Interviewer: What is the target?

Designer: A Prevotellaceae protein containing a peptidase M15A C-terminal domain, and our sequence may be just one domain of it. The site is mostly helical, with a strand and loops alongside. Every structure and outcome here is computed, so effects on binding are plausible estimates rather than measurements.

Interviewer: The target sequence is: MEQILQLNSETHLSSHFVLGEFTRSKYPEVYNIPSHQAIAHLKNLCRWLEVLRERAAQPIVINSGYRSPQLNKRVGGAPTSNHLTGCAADIRTSGMEQAITYAAILLAYARESQQEFDELLIEKNRYGAVWLHFAVRPSTPSASPGNASPSTPSPSSKNRHKVAFIQA

The starting binder, a nanobody, is: EVQLVESGGGLVQPGGSLRLSCAASGYTGGIIYMGWYRQAPGKGREFVAAILFVGIRFYADSVKGRFTISRDNSKNTVYLQMNSLRAEDTAVYYCAALSLLNLNYDYWGQGTQVTVSS

Folding the sequences together gives this model.
């Protein structure tokens, strides 16, 4: 069972985004309250979304954000979905042109700020709806400081991210 | 494959102007982003200006009002008009592009030196 934080849907995660935009769903009977850690991930995600909002010069509408395990199962989400940890949002678009514009903004920002993300997917269903799925990397639970070694070689895991066009 | 060639750098006095050009060649029909970055000695590469395929332009705060990005009718050449130049604008300026056909790969030019000194 996740640790429940006592927050409400109007709690600001950033200047223009509130918690409720990421927790609302069309299944109000399904429990969907993020843990403290998932909220931290949502705040990190919102830093990217603020850049997107500013550079696209328009409001950014979230179709789906945090999903509890129960909600994720209800909507048929993958067991490893970044929505489960508060790392992902599905962003409404008016179509492929806007989706590509949003993707270009986020890719350019990643380059200019030397930051990485986990997923950037332009998704389209058979009815022609197009949205942008964007995910940040989760915070890793650190080993204690005494176990960390700056000299330990690590694989280039930070260099991986997924950018794709997906048709559902 | 996309190739980018910058030109137009040089030595200029403070308050002066320069116009940089970046010409894209090769398979350019999928370019969705072209932009300019700069790197001063001993510093990291920083964003300057960009133009998206839909014509949206944006600028770093440090250059707003002084620099203008534009694109030719063929959409293969991007320009950076730099006015009211200052010593802190001294850097190597790099053109960058992102292609729809390979969203995981950034194309970069060779860079052109801009030096602002009295």
């Amino acid at each position: 069972m996740e640790q429940i934080l006592q927050l409400n849907s109007e709690t600001h995660l950033s200047s223009h985004f509130v918690l409720g935009e990421f927790t609302r769903s069309k299944y109000p009977e399904v429990y969907n309250i993020p843990s403290h850690q998932a909220i931290a991930h949502l705040k990190n995600l919102c830093r990217w979304l603020e850049v997107l909002r500013e550079r696209a010069a328009q409001p950014i509408v979230i179709n789906s954000g945090y999903r509890s395990p129960q909600l994720n199962k209800r909507v048929g989400g993958a067991p490893t979905s970044n929505h489960l940890t508060g790392c992902a949002a599905d962003i409404r678009t008016s179509g492929m042109e806007q989706a590509i514009t949003y993707a270009a903004i986020l890719l350019a920002y990643a380059r200019e700020s030397q930051q990485e993300f986990d997923e950037l997917l332009i998704e389209k269903n058979r009815y022609g709806a197009v949205w942008l799925h964007f995910a940040v990397r989760p915070s890793t639970p650190s080993a204690s400081p005494g176990n960390a070694s700056p000299s330990t070689p690590s694989p280039s895991s930070k260099n991986r991210h997924k950018v794709a066009f997906i048709q559902a | 494959e996309v190739q980018l060639v910058e030109s137009g750098g040089g030595l200029v006095q403070p308050g002066g102007s320069l116009r940089l050009s970046c010409a894209a060649s090769g398979y350019t029909g999928g370019i969705i982003y072209m932009g300019w970055y700069r790197q001063a000695p001993g510093k990291g590469r920083e964003f300057v200006a960009a133009i998206l395929f839909v014509g949206i332009r944006f600028y770093a705060d440090s250059v707003k009002g002084r620099f203008t990005i534009s694109r030719d009718n063929s959409k293969n050449t991007v320009y950076l008009q730099m006015n009211s130049l200052r010593a802190e604008d001294t850097a190597v300026y790099y053109c960058a592009a992102l292609s729809l056909l390979n969203l995981n790969y950034d194309y970069w030019g060779q860079g052109t030196q801009v030096t602002v000194s009295s």

How do we number and compare designs?

Designer: Numbering is sequential along each chain, with no antibody scheme. Each design is made from the best so far, the template, and judged against it.

Interviewer: Suppose I claim that L103I, in CDR3, and the template are predicted to bind about equally. True or false?

Designer: False, the variant is predicted to bind worse. The binder's Leu103 lies against the target's Leu107, Val163 and Phe165. Isoleucine, which branches closer to the backbone, loses Phe165, and in this setting nothing appears to compensate. The template stays.

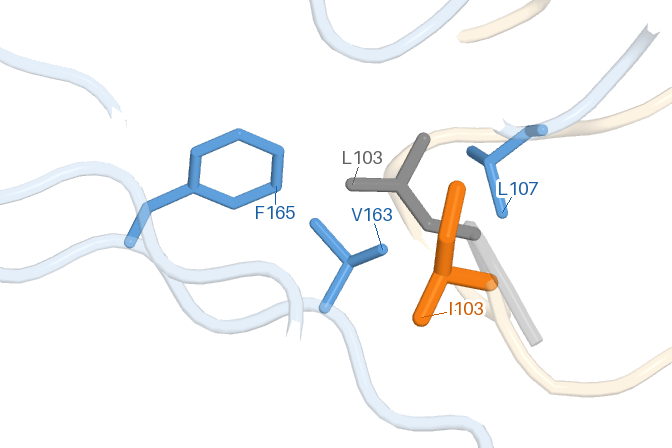
L103I beside target Leu107, Val163 and Phe165, with the old side chain gray, the new one orange and target residues blue. Each close-up shows one of several predicted models, with close polar atoms joined by dashes; only those that persist from model to model count as bonds in the text.

Interviewer: Does V54N+D106N improve predicted recognition?

Designer: Yes, predicted recognition improves. In CDR2, Val54 simply rests against target Glu97, whereas asparagine's amide hydrogen-bonds to Glu97 and Thr101, a plausible fit for a polar spot. In CDR3, Asn106 replaces aspartate's salt bridge to target Arg111 with a hydrogen bond.

The binder's Ala97 also gains a backbone hydrogen bond to Arg111 and its Leu98 reaches target Ala108, though its Asp61 comes near the like-charged target Glu54. Neither mutation can take sole credit, and both enter the template.

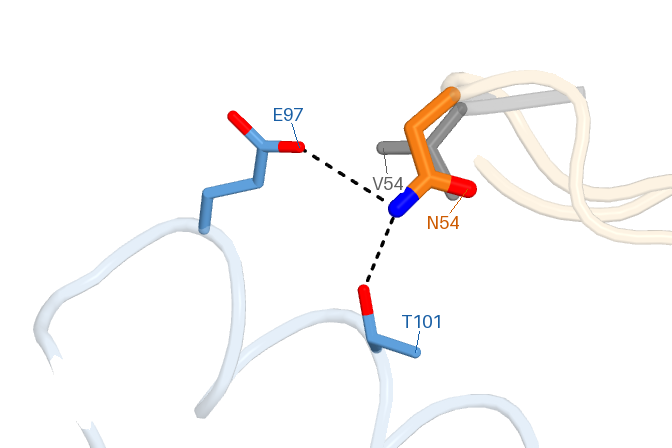
V54N with target Glu97 and Thr101.

Interviewer: Is the F58N+L98V version expected to be a better binder than the template?

Designer: No, it is predicted to be far poorer. In the template, CDR2's Phe58 leans on target Arg55 and Ile105, and CDR3's Leu98 on Leu107, Ala108 and Arg111. Both replacements are smaller, so lost packing may matter here, but the variant has no reliable placement to inspect. We keep the template.

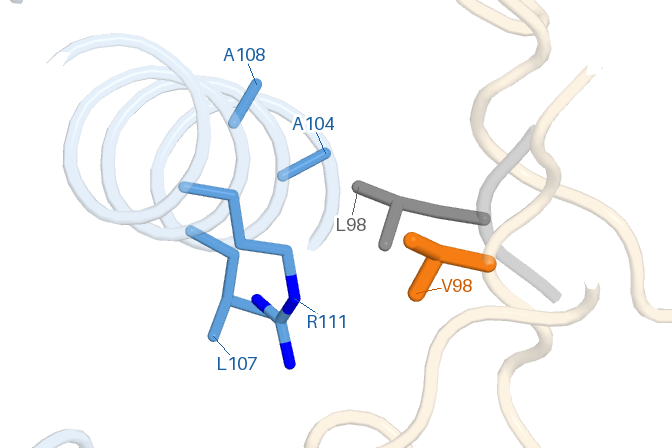
L98V with target Ala104, Leu107, Ala108 and Arg111.

Interviewer: True or false: Y33L+F58N+L103I+N106D matches the template in predicted binding?

Designer: False, it is predicted to bind better, and becomes the template. In CDR1, Leu33 keeps tyrosine's contact with target Ala108. Asn58 gives up Ile105, stays against Arg55 and hydrogen-bonds to Glu112. Ile103 retains Leu107 and Val163 and adds a backbone hydrogen bond to Arg111, while Asp106 restores the salt bridge to that arginine.

Elsewhere, the binder's Leu52 gains target Ala104 and its Phe53 trades Glu97 for Thr101, while its Ile32 loses Ile100 and its Tyr37 loses Glu112. The gain belongs to the set. F58N and L103I both appeared in poorer designs, so their value seems to depend on their neighbours.

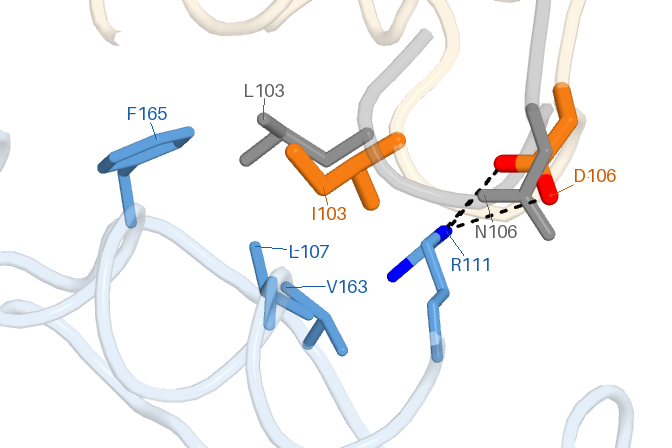
L103I and N106D with target Leu107, Arg111, Val163 and Phe165.

Interviewer: Does G29F give better recognition in the predictions?

Designer: No, predicted recognition is about the same. Neither glycine nor phenylalanine at this CDR1 position touches the target consistently, so the ring presumably finds no partner. The template is unchanged.

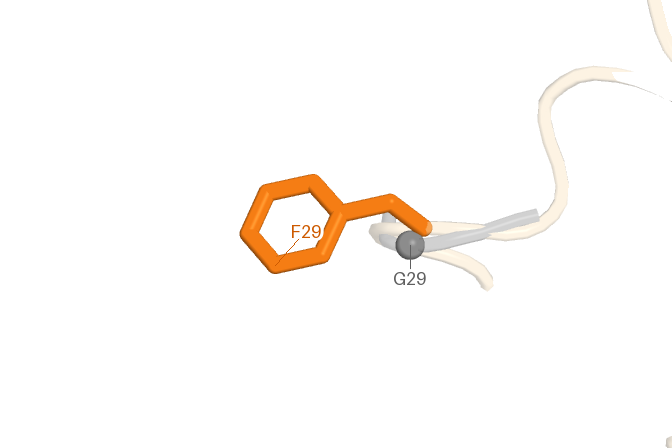
G29F, with no target residue near enough to draw.

Interviewer: Would L98V alone make a better predicted binder?

Designer: Yes, it is the better binder in the predictions, and we carry it forward. Leu98 sits against target Leu107 and Arg111, while valine only grazes Arg111. Yet the binder's Ile103 now reaches target His161 and Lys162, and its Asn104 reaches His161, although its Leu100 loses Phe165.

My inference is that the shorter side chain lets CDR3 settle against that target loop. The same mutation fared badly alongside F58N on an earlier template, so the benefit looks conditional.

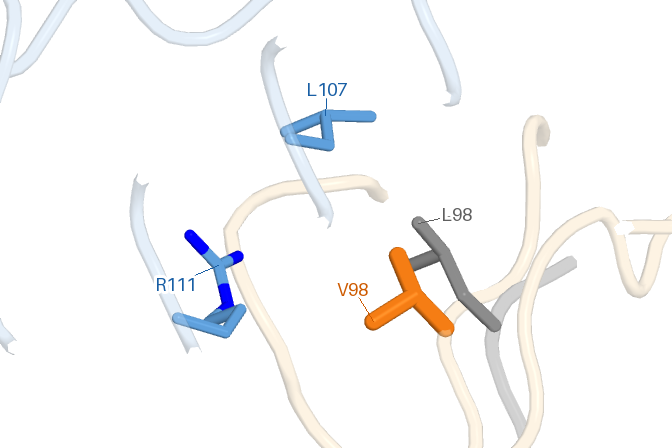
L98V with target Leu107 and Arg111.

Interviewer: I claim F53S+L100E leaves predicted binding about level. True?

Designer: False, predicted binding is far worse, and the nanobody sits differently. CDR2's Phe53 covers target Ile100, Thr101 and Ala104, whereas serine holds no lasting contact. The binder's Leu100, in CDR3, touches target Val163, but glutamate ends up against Arg24. Replacing two hydrophobic side chains with polar ones probably undermines the original fit, though their shares are unknown. The template stays.

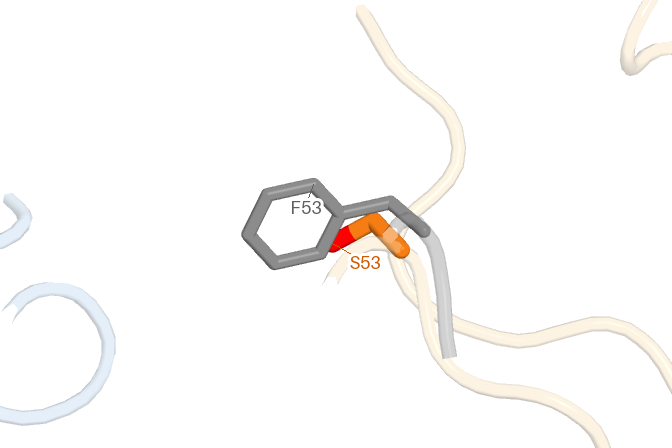
F53S, with the old binder laid onto the new pose and no target residue near enough to draw.

Interviewer: Is recognition expected to improve with L100I?

Designer: No, it is predicted to be essentially unaffected. Isoleucine keeps target Val163 and also reaches the target's own Ile100. Either hydrophobic shape seems acceptable, and an extra contact need not bring a gain. Leucine stays.

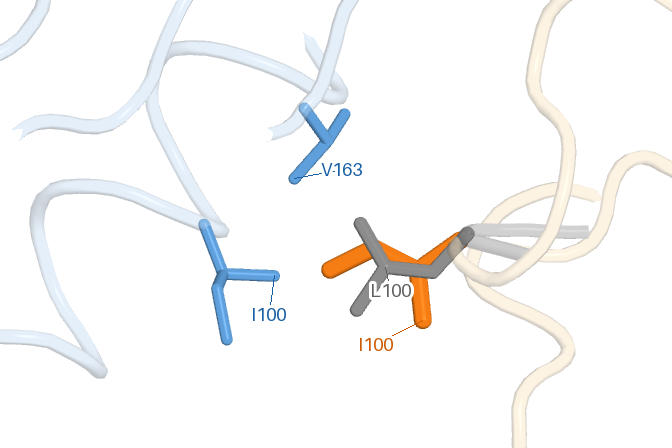
L100I with target Ile100 and Val163.

Interviewer: Is L33Y+I103L+N104D+Y105K a better predicted binder than the template?

Designer: No, it is predicted to be poorer, so the template holds. Tyr33 touches target Ala108 as leucine does. Leu103 keeps Leu107, Lys162, Val163 and the backbone bond to Arg111, but lacks isoleucine's contacts with Leu120 and His161. Asp104 also loses His161 and merely brushes Arg160 and Lys162.

Position 105 has no regular target contact either way, and the binder's Val98 moves closer against Arg111. A looser fit around His161 could explain the result, but no mutation is isolated.

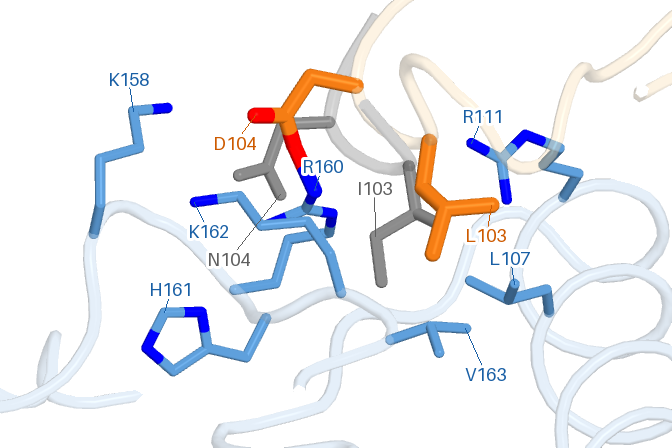
I103L and N104D with target Leu107, Arg111, Lys158 and Arg160 through Val163.

Interviewer: True or false: I32M+L33Y+L52P+F53L and the template are predicted to bind about equally?

Designer: False, the variant is predicted to bind far worse and is not kept. In the template, these CDR1 and CDR2 residues together cover target Ile100, Thr101, Ala104, Ile105 and Ala108. Proline may distort CDR2, and leucine offers less surface than phenylalanine, but without a dependable modelled complex those are guesses.

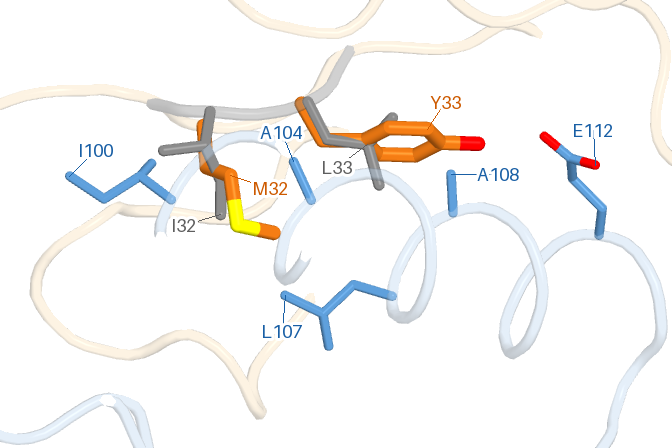
L33Y and I32M, laid onto the earlier design's pose, with target Ile100, Ala104, Leu107, Ala108 and Glu112.

Interviewer: Does A50L+F53E+N54D+I56T, all in CDR2, improve modelled recognition?

Designer: No, modelled recognition becomes far worse, with no trustworthy placement, so the template stays. Its Ala50 just skims target Glu112, and its Ile56 skims Arg55, Thr101 and Ile105. Phe53 supplies hydrophobic cover, and Asn54 hydrogen-bonds to Thr101. Acids at 53 and 54 would remove that cover and put negative charge near target Glu97, which might contribute.

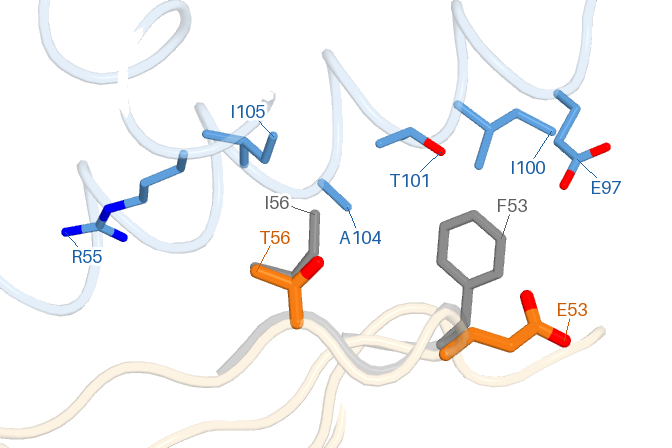
F53E and I56T, laid onto the earlier design's pose, with target Arg55, Glu97, Ile100, Thr101, Ala104 and Ile105.

Interviewer: Should we expect I32Y+L33M+N58D+I103Y to be the better binder?

Designer: No, it is predicted to be much poorer, and we drop it. The template's Ile32 and Leu33 meet the small target residues Ala104 and Ala108, and its Ile103 nestles between helix and loop. Tyrosines might crowd those spaces, while Asp58 would face the like-charged Glu112 that asparagine bonds to. The variant's position is too uncertain to confirm either idea.

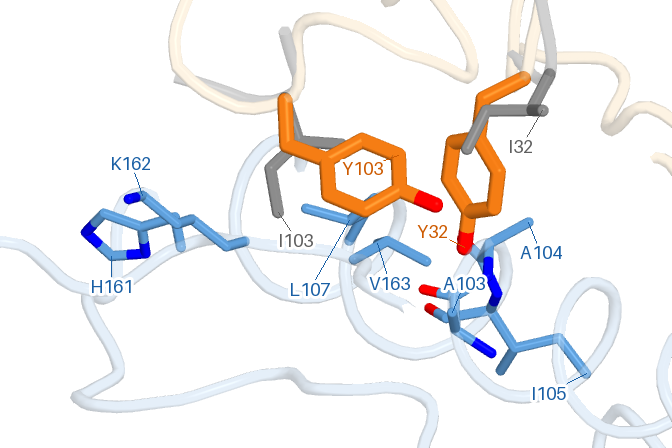
I103Y and I32Y, laid onto the earlier design's pose, with target Ala103, Ala104, Ile105, Leu107, His161, Lys162 and Val163.

Interviewer: Suppose I say L33M+F53W+N54T+N104K ties with the template in predicted binding. True or false?

Designer: False, predicted binding is far worse, and the template remains. These positions normally meet target Ala108, the patch around Ile100, Thr101 and His161. Tryptophan is bulkier than phenylalanine, threonine has less reach than asparagine, and lysine brings positive charge toward a basic target loop. Any could matter, but no credible complex emerges to tell us.

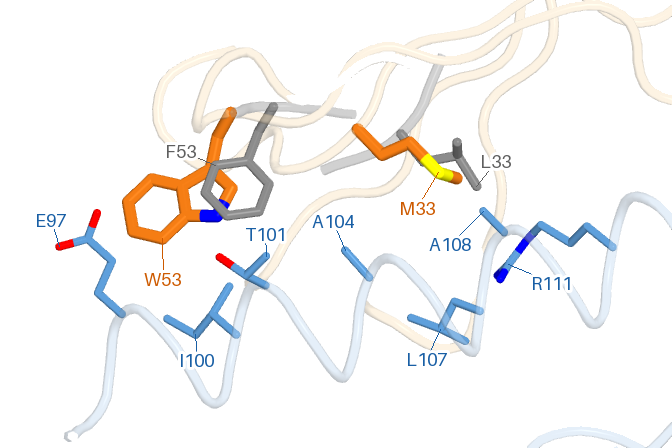
F53W and L33M with target Glu97, Ile100, Thr101, Ala104, Leu107, Ala108 and Arg111.

Interviewer: Does G29F+G30S enhance predicted recognition?

Designer: No, it is predicted to stay about level. Neither CDR1 position engages the target steadily, before or after, which probably explains the tolerance. Both glycines stay.

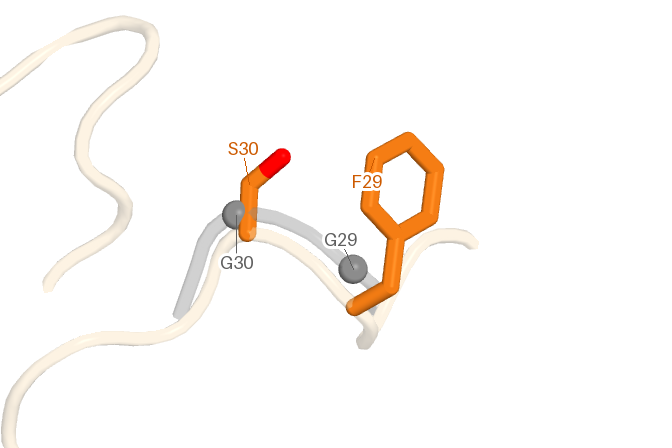
G29F and G30S, with no target residue near enough to draw.

Interviewer: Is the L52F+N54I+N58L+D106E version predicted to outdo the template?

Designer: No, it is a far poorer predicted binder and is set aside. Isoleucine and leucine cannot make the asparagines' side-chain hydrogen bonds to target Thr101 and Glu112. Phenylalanine adds bulk where Leu52 meets Ala104 and Ile105, and glutamate lengthens the acid that pairs with Arg111. With no settled binding geometry, the cause remains open.

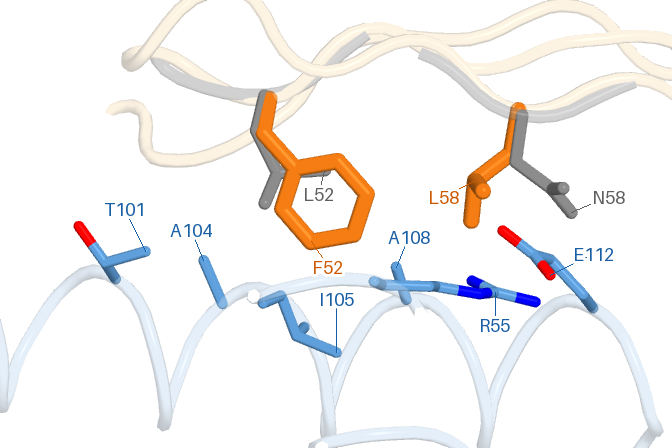
L52F and N58L, laid onto the earlier design's pose, with target Arg55, Thr101, Ala104, Ile105, Ala108 and Glu112.

Interviewer: True or false: G30S+R57T and the template are expected to bind about equally?

Designer: True, they are predicted to be on par. Position 30 in CDR1 and position 57 in CDR2 make no persistent target contact in either design, so even removing arginine's charge seems to matter little. The template stands.

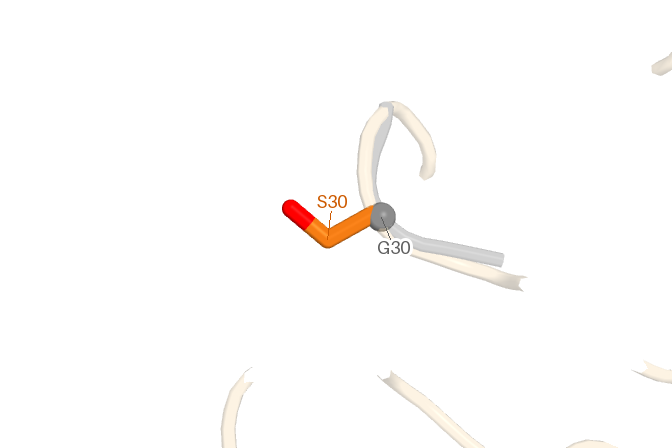
G30S, with no target residue near enough to draw.

Interviewer: Which design is best overall?

Designer: The one carrying Y33L+V54N+F58N+L98V+L103I. It is predicted to bind far better than the starting nanobody, with a confidently modelled interface.

Its sequence is: EVQLVESGGGLVQPGGSLRLSCAASGYTGGIILMGWYRQAPGKGREFVAAILFNGIRNYADSVKGRFTISRDNSKNTVYLQMNSLRAEDTAVYYCAAVSLLNINYDYWGQGTQVTVSS

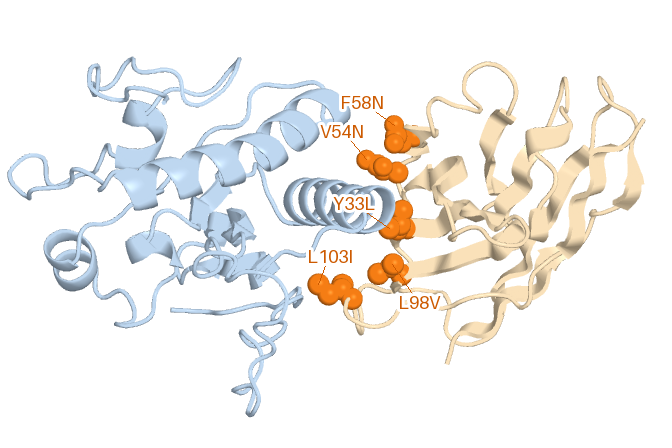
The whole final complex, with the target pale blue, the binder pale orange and side chains that differ from the start as orange spheres.

Interviewer: What does this target want from a binder?

Designer: The predictions favor hydrophobic cover for the target helix from Ile100 to Ala108, supplied by the binder's Ile32, Leu33, Leu52 and Phe53. Around it they favor polar partners: Asn54 for target Thr101, Asn58 for Glu112 and Asp106 for Arg111. Framework Phe47 also lies against Glu112.

In CDR3 they favor a compact valine at 98 in this setting, leucine or isoleucine at 100, Ile103 reaching target Leu107, Leu120 and His161 through Val163, and Asn104 beside His161. The changes tried at binder positions 29, 30 and 57 make little predicted difference.

They disfavor combinations that make 53 and 100 polar, add acids to CDR2, enlarge closely fitted side chains or remove the asparagines' hydrogen bonds. Those warnings come from grouped mutations, and a substitution that disappoints on one template may be worth revisiting on another.